Designing a minibinder against a Nocardia farcinica cytidylyltransferase

The chemical problem at this site is how to cover a leucine-rich helix and its neighboring loops while accommodating the aspartates and arginines among them. Nonpolar side chains gain from leaving water, whereas charged ones pay for it unless they find a partner. The target is 2-C-methyl-D-erythritol 4-phosphate cytidylyltransferase from Nocardia farcinica, and the binder is a 65-residue helical protein. All structures and binding effects here come from computation, and none is an experimental measurement.

Target sequence: MNDADNDGSVVALVPAAGRGVRLGEKSPKAFVPVGGTPMVRLAVDGLLAAGVVDRIIVMVPAEWVESAVALLPPSEVVRVVVGGAERTDSVRAGLAAAPDAGYFLVHDAARALTPPALIGRIVGELRAGRRAVVPALPVVDTVKSVDAAGVVTGTPDRAALRAVQTPQGFTADLLRAAYAADVPATDDAGLVERLGEPVHTVAGDPLAFKITTPLDLRLAETLLDRRAAL

Starting binder: SSEEEERFREFEREALKYEDMLKRGKIDPAEYIQQIMKLAKKYARGNDDLAVEMFKYMLDRLYER

The predicted pose of the binder on its target:
Amino acid sequence: MNDADNDGSVVALVPAAGRGVRLGEKSPKAFVPVGGTPMVRLAVDGLLAAGVVDRIIVMVPAEWVESAVALLPPSEVVRVVVGGAERTDSVRAGLAAAPDAGYFLVHDAARALTPPALIGRIVGELRAGRRAVVPALPVVDTVKSVDAAGVVTGTPDRAALRAVQTPQGFTADLLRAAYAADVPATDDAGLVERLGEPVHTVAGDPLAFKITTPLDLRLAETLLDRRAAL
Amino acid sequence: SSEEEERFREFEREALKYEDMLKRGKIDPAEYIQQIMKLAKKYARGNDDLAVEMFKYMLDRLYER
Repeated sequence: MNDADNDGSVVALVPAAGRGVRLGEKSPKAFVPVGGTPMVRLAVDGLLAAGVVDRIIVMVPAEWVESAVALLPPSEVVRVVVGGAERTDSVRAGLAAAPDAGYFLVHDAARALTPPALIGRIVGELRAGRRAVVPALPVVDTVKSVDAAGVVTGTPDRAALRAVQTPQGFTADLLRAAYAADVPATDDAGLVERLGEPVHTVAGDPLAFKITTPLDLRLAETLLDRRAAL
Repeated sequence: SSEEEERFREFEREALKYEDMLKRGKIDPAEYIQQIMKLAKKYARGNDDLAVEMFKYMLDRLYER
């Protein structure tokens, strides 16, 4: 084990500029309250509670910077920066704001209930020498491949499939290289895969579900109400 | 309604199987909550008030001890 590989700072990037259309909101979806607390605040609280994240950078639309500062924890390690039109533009802004990072975590604000223990697992694997690590759950439903006409072409082996979550963790050099290529992908691990680098999985957590619909929001609120009452 | 009552009973029968698994240590509380959420969505069939009622019912059982 190389001590230099273990010394780098962990910086979490939270892109929060996306609109909340599926939640029935015109404002950024990251600011939709769950039980009275904005999703982005809950996500940041989880990253802080993990105890392994040195800095958190939240990327928001320019007109939301003052609101974000007011709604996020008053902590020296939490910064707000202006994001971009697309998620990848926001992540690029976050990368630029932390040139000295050793590791990055990229985390969806909509996974507001992500347990600190899951965050700890990701960072633990990075510090143990993995260059790219994502949390994942088994796929429980049968998945079909289809052609352009919608006709089934096959049934992938679901034992070999995983449903990925965030935070997704990377060495800083690897994530910067992935973003320099400027090619499309559906998640940050996908950009790293295009460089030919291995992406490792750890056990995900069902509580890290993405809040995407009004029902998801109500279920998350119900869960918080019950957990807070204990 | 009578249809909503039937859907709730179907939900409850399946949810109690997961509750038994939790009590026997076969799944942890996070897995349990995820499964109850999935069942509530399944049996409510687009009736969001009913889904919340189903989910709340099982959470009350989990946290009210």

At the start, the binder's second helix places Ala30, Ile33, Gln34 and Met37 against target Pro206, Leu207, Phe209, Leu219 and Leu223, while its Lys38 and Lys41 pair with target Asp141 and Asp216. The third helix follows the target from Leu215 to Leu230, with binder Phe55 and Leu59 in the middle. Every edit is to the binder, and each mutant is built on the running best, initially this starting design.

The first mutant combines K38H, V52L and K56H, and computed binding goes down sharply. His38 trades the salt bridge to target Asp141 for a hydrogen bond and contact with Val140. Leu52 still rests on target Arg218, while His56 hydrogen-bonds to Thr222 and leaves Arg226. Binder Met37 and Leu59 also lose packing against the target helix, so a looser nonpolar center may explain the drop.

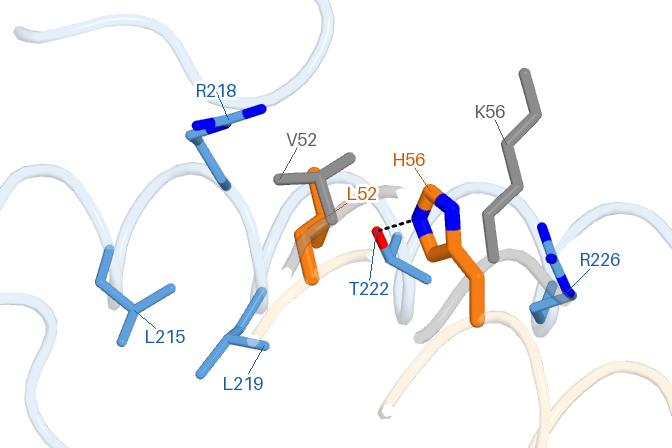
V52L and K56H beside target Arg218, Thr222 and Arg226, with old side chains in gray, new ones in orange and target residues in blue. Here and below, any dashes link polar atoms that lie close in one sampled model; a bond that most other predictions lack is treated as absent in the text.

With I33V and K56A, computed binding is about unchanged, and the starting design stays. Val33 contacts target Pro206 in place of Leu223. Ala56 removes a positive charge near target Arg226 but gives up most of the lysine's packing. Binder Glu31 and Gln35 pick up target Val140 while Leu59 loses Thr222, so gains and losses may cancel.

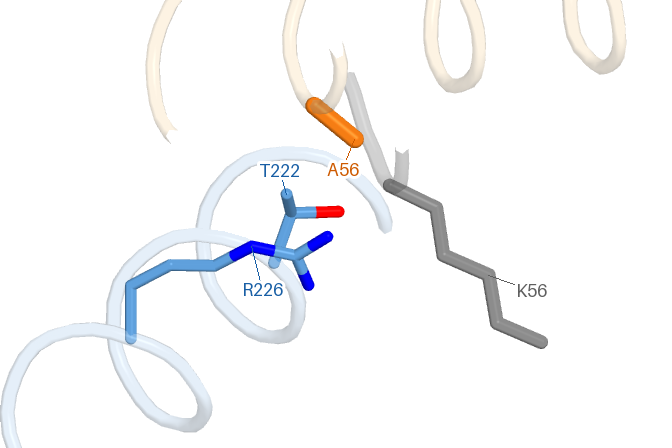
K56A next to target Thr222 and Arg226.

The mutant carrying A30L, D49E and L59W is predicted to bind far worse. The original residues touched target Leu207, paired with Arg218 and lay across Thr222, Leu223 and Arg226, respectively. All three replacements are larger, so crowding is plausible, but the binder cannot be placed reliably enough to check.

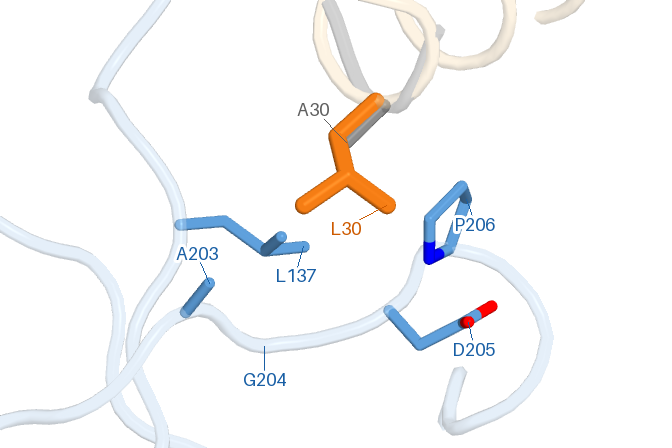
A30L near target Leu137, Asp205 and Pro206, with the old binder laid onto the new pose.

Q34Y with D60E comes out roughly level in the prediction and is not kept. Tyr34 lies on target Pro206 as the glutamine did. Glu60 loses the salt bridge to target Arg226, and binder Lys38 loses its bridge to Asp141. These pairs may be worth little, or their loss may be offset as binder Lys56 parts from the like-charged Arg226.

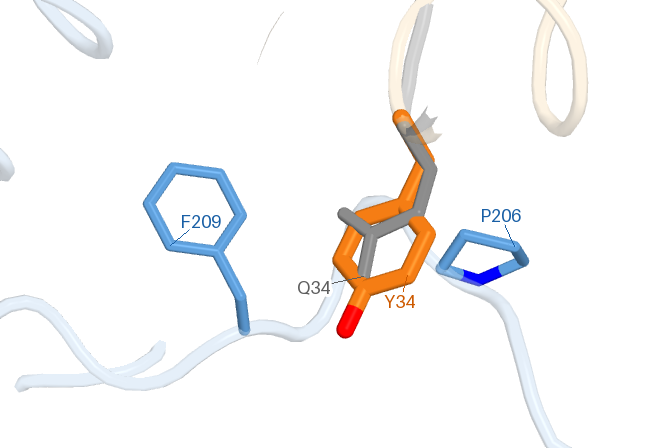
Q34Y beside target Pro206 and Phe209.

Together, I33W and D60W are predicted to destabilize the complex severely. Ile33 had packed against target Leu223 and Asp60 had paired with Arg226, but now no dependable arrangement emerges. Since the previous mutant tolerated losing that pair, tryptophan's bulk at one or both positions seems the likelier cause.

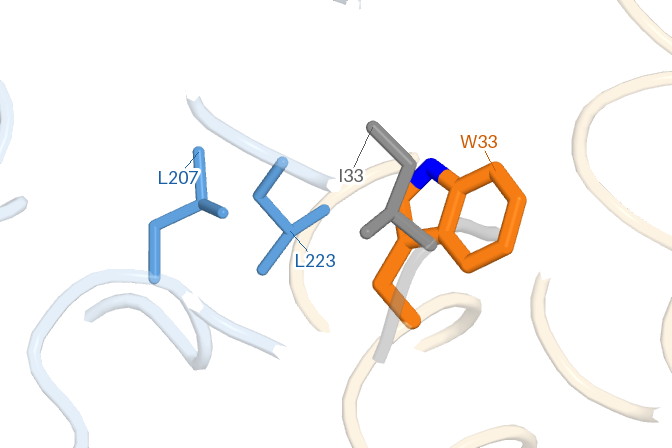
I33W with target Leu207 and Leu223.

K41I plus F55A is expected to reduce affinity greatly, and the binder's position becomes uncertain. Lys41 had lain along target Leu215 and Leu219 with its charge at Asp216, while Phe55 covered Leu219 and Thr222. Isoleucine cannot form that salt bridge, and alanine probably leaves a hollow where the ring was. Either could contribute.

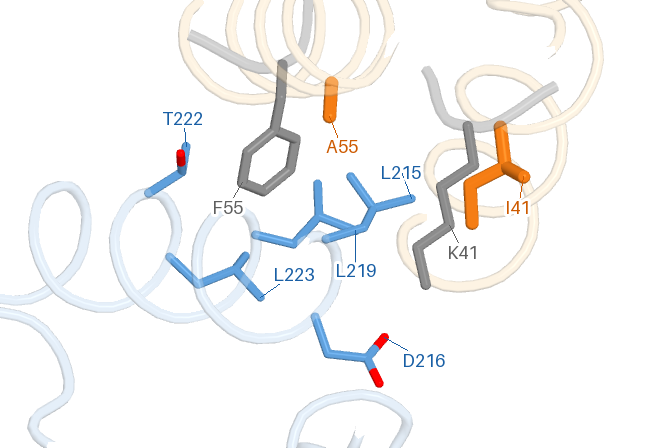
K41I and F55A along target Leu215, Asp216, Leu219 and Thr222.

The mutant with I33V, A51T and Y63I is predicted to bind better and becomes the running best. Val33 now reaches target Leu207 as well as Leu223, Thr51 keeps alanine's contact with Leu215, and Ile63 stays on Arg226 but releases Leu230. The valine may sit more snugly between the leucines, though I33V brought no gain alongside K56A, so the credit belongs to the set.

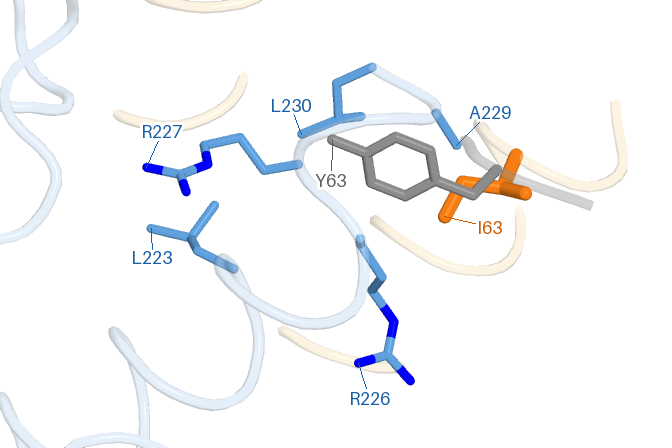
Y63I near target Arg226, Ala229 and Leu230.

When K23L and A30G are added, computed binding goes up, and both are carried forward. Position 23, in the first helix, has no lasting target contact either way. Ala30 had been resting on target Pro206, whereas glycine only brushes the Asp205 to Leu207 loop. Binder Tyr32 gains target Leu230, although the Lys38 salt bridge drops out. Removing a methyl group may let the second helix settle more comfortably.

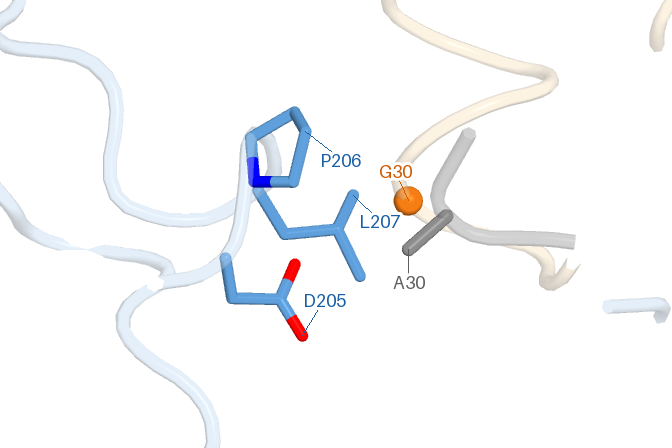
A30G beside target Asp205, Pro206 and Leu207.

D48I, F55L and L62A put the next mutant far behind in the prediction, with no trustworthy binding geometry. Asp48 had touched target Leu215, Phe55 had spanned Leu219, Thr222 and Leu223, and Leu62 had grazed Ala229 and Leu230. Leucine may not fill the ring's space, although edits at both ends of the helix confound that reading.

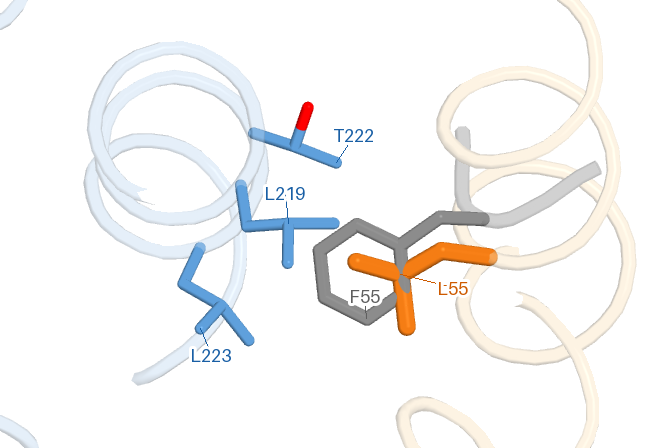
F55L with target Leu219, Thr222 and Leu223.

The combination E31Q, L50F and R61Y is predicted to bind worse and is dropped. Gln31 skims target Pro206 just as glutamate did, and positions 50 and 61 have no stable target contact before or after. The edited sites explain little, but binder Tyr32 loses Leu230 and Leu59 loses Thr222, suggesting an indirect shift.

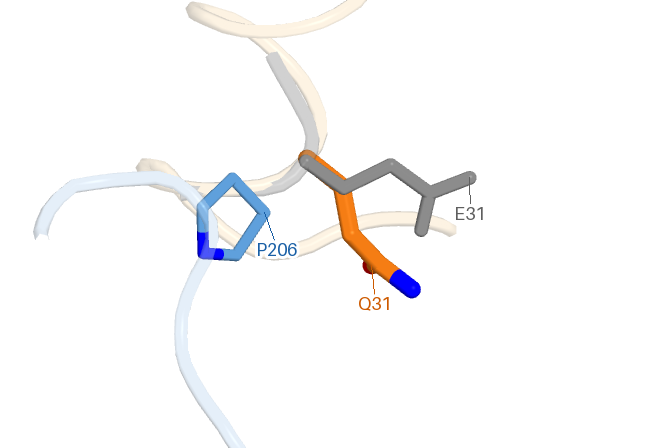
E31Q near target Pro206.

P29F, Y32F and K56A are expected to enhance affinity slightly, making this the running best. Pro29 touched only target Leu230, while Phe29 also reaches Leu207 and Leu223. Phe32 leaves Leu230, but binder Leu62 and Ile63 now pack there. Ala56 again sheds both packing and a like charge at target Arg226. Fuller coverage of the leucines is a plausible source of the small gain.

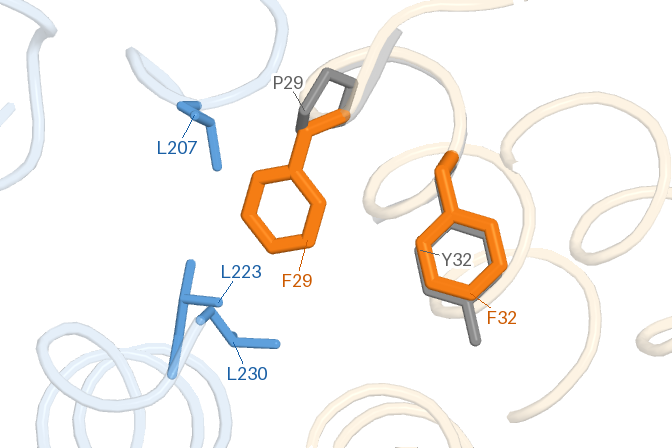
P29F and Y32F with target Leu207, Leu223 and Leu230.

For Q34M, F55S and A56Y, computed binding goes down steeply, and the new contacts cannot be trusted. Gln34 had lain on target Pro206 and Ala56 had scarcely met Thr222 and Arg226. Small, polar serine seems a poor substitute for Phe55 over the target leucines, and the neighboring tyrosine may add crowding.

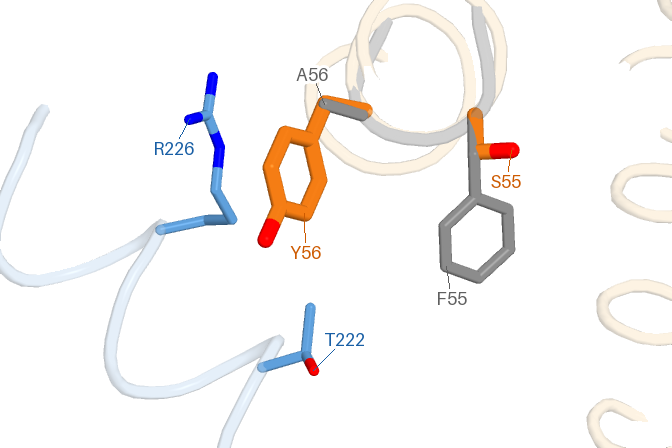
F55S and A56Y near target Thr222 and Arg226, with the old binder superimposed on the new pose.

K17I, T51A and E64A leave predicted affinity essentially where it was, so the running best stands. Positions 17 and 64 make no persistent target contact. Ala51 touches target Leu215 as threonine did, and binder Lys41 regains its original salt bridge to Asp216. Threonine therefore looks dispensable at 51.

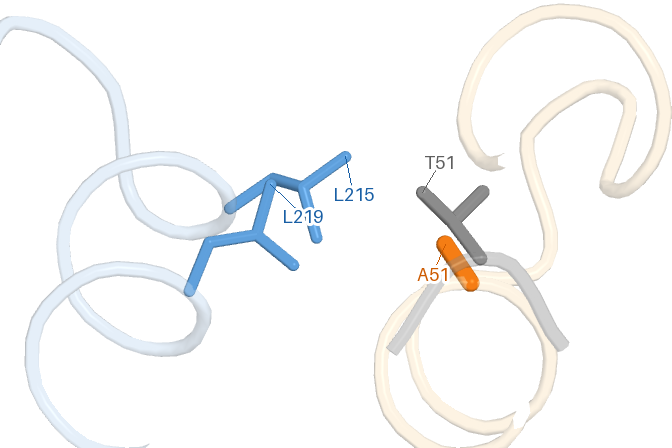
T51A beside target Leu215 and Leu219.

A mutant with K38R and A56K is predicted to bind about equally well and is not adopted. Arg38 loses the bridge to target Asp141, which Lys38 has recovered in the running best. Lys56 restores packing on target Thr222 and Arg226 along with the like charge. Those effects may balance, and the Asp141 bridge again seems optional.

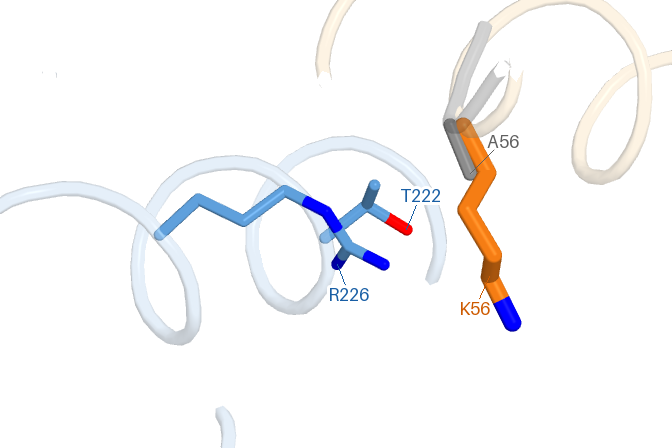
A56K beside target Thr222 and Arg226.

Q34F, D48E and A56Y are predicted to destabilize the complex greatly. The old residues met target Pro206, Leu215 and, faintly, Thr222 and Arg226, but the mutant has no convincing docked position. An aromatic ring at 34 was tolerated earlier, which tentatively points to the longer side chains at 48 or 56.

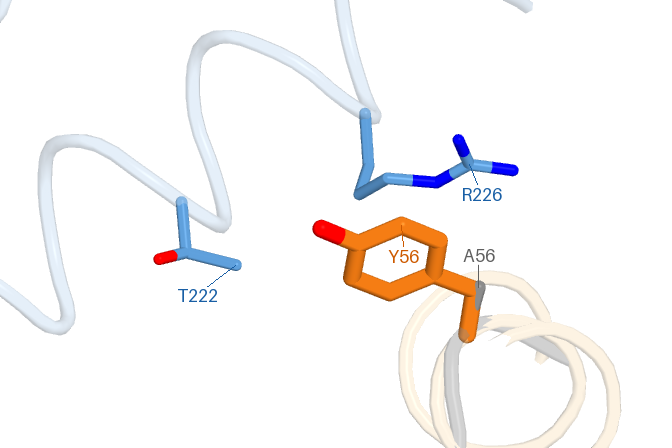
A56Y near target Thr222 and Arg226, with the old binder overlaid on the new pose.

With G30V, D48I and D60S, the design comes out far behind in the prediction, and its placement is unreliable. Branched valine may not fit where glycine skirted the target's Pro206 loop. However, the edits also replace the aspartate on target Leu215 and remove the charge that paired with Arg226, so the cause is unresolved.

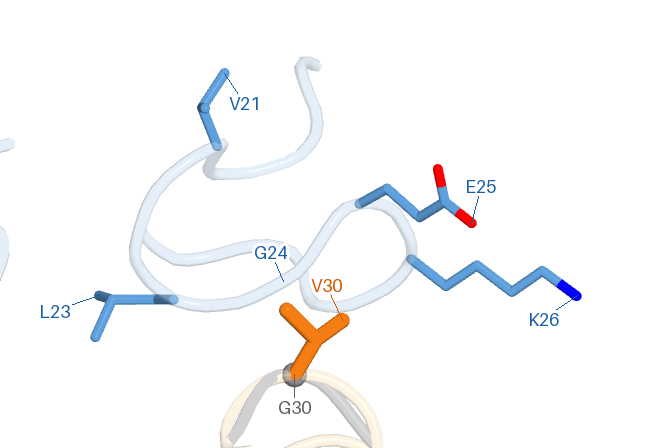
G30V near target Val21, Leu23 and Glu25, with the old binder laid onto the new pose.

The set D48F, L59H and I63F is expected to reduce affinity substantially, with no well-defined complex. Asp48 had met target Leu215, Leu59 had covered Thr222, Leu223 and Arg226, and Ile63 had reached Arg226, Ala229 and Leu230. A polar histidine in the center, flanked by bulky rings, probably matches this surface poorly.

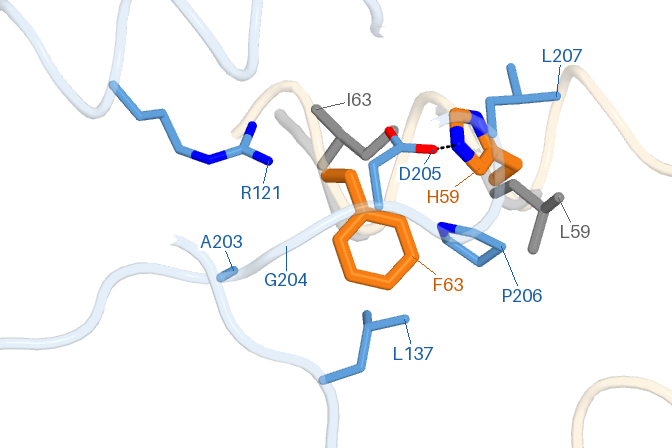
I63F and L59H with target Arg121, Leu137 and the Ala203 to Leu207 stretch, the old binder overlaid on the new pose.

The best design overall is the one reached with P29F, Y32F and K56A, which also carries K23L, A30G, I33V, A51T and Y63I. It is predicted to bind far better than the start, with a confidently modelled interface.

Final binder: SSEEEERFREFEREALKYEDMLLRGKIDFGEFVQQIMKLAKKYARGNDDLTVEMFAYMLDRLIER

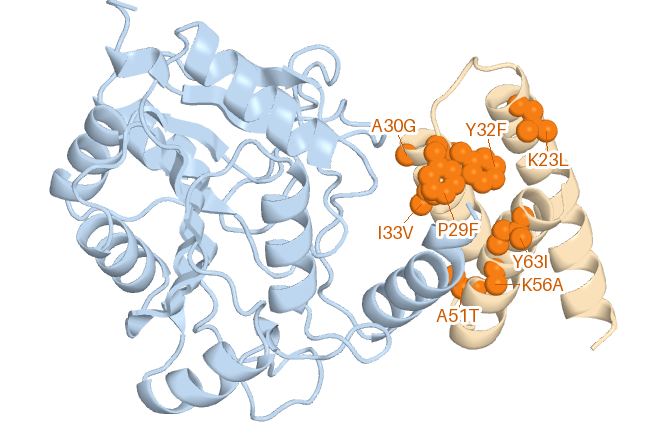
The whole final complex, with the target pale blue, the binder pale orange and side chains that differ from the start as orange spheres.

The predictions favor a continuous, closely fitted nonpolar face over the target's leucines. On the binder's second helix, that means aromatic Phe29 and compact Val33 over target Leu207 and Leu223, a tiny residue at 30 beside the Pro206 loop, and Met37, never itself edited, on Phe209 and Leu219. On the third helix, it means an aromatic ring at 55 and aliphatic side chains at 59, 62 and 63, covering the target from Leu219 to Leu230. Around target Leu215, the favored design keeps Lys41, Asp48 and a small residue at 51.

The salt bridges from binder Lys38 and Asp60 can be lost at little predicted cost, while the one from Asp49 to target Arg218 is never tested separately. Position 56 accepts alanine or lysine. The predictions argue against shrinking Phe55, replacing Asp48 or Leu59, or putting valine or leucine at 30, tryptophan at 33 or a ring at 56. Each of those edits comes in combination with others, so the warnings that recur, such as those at 48 and 55, deserve the most weight.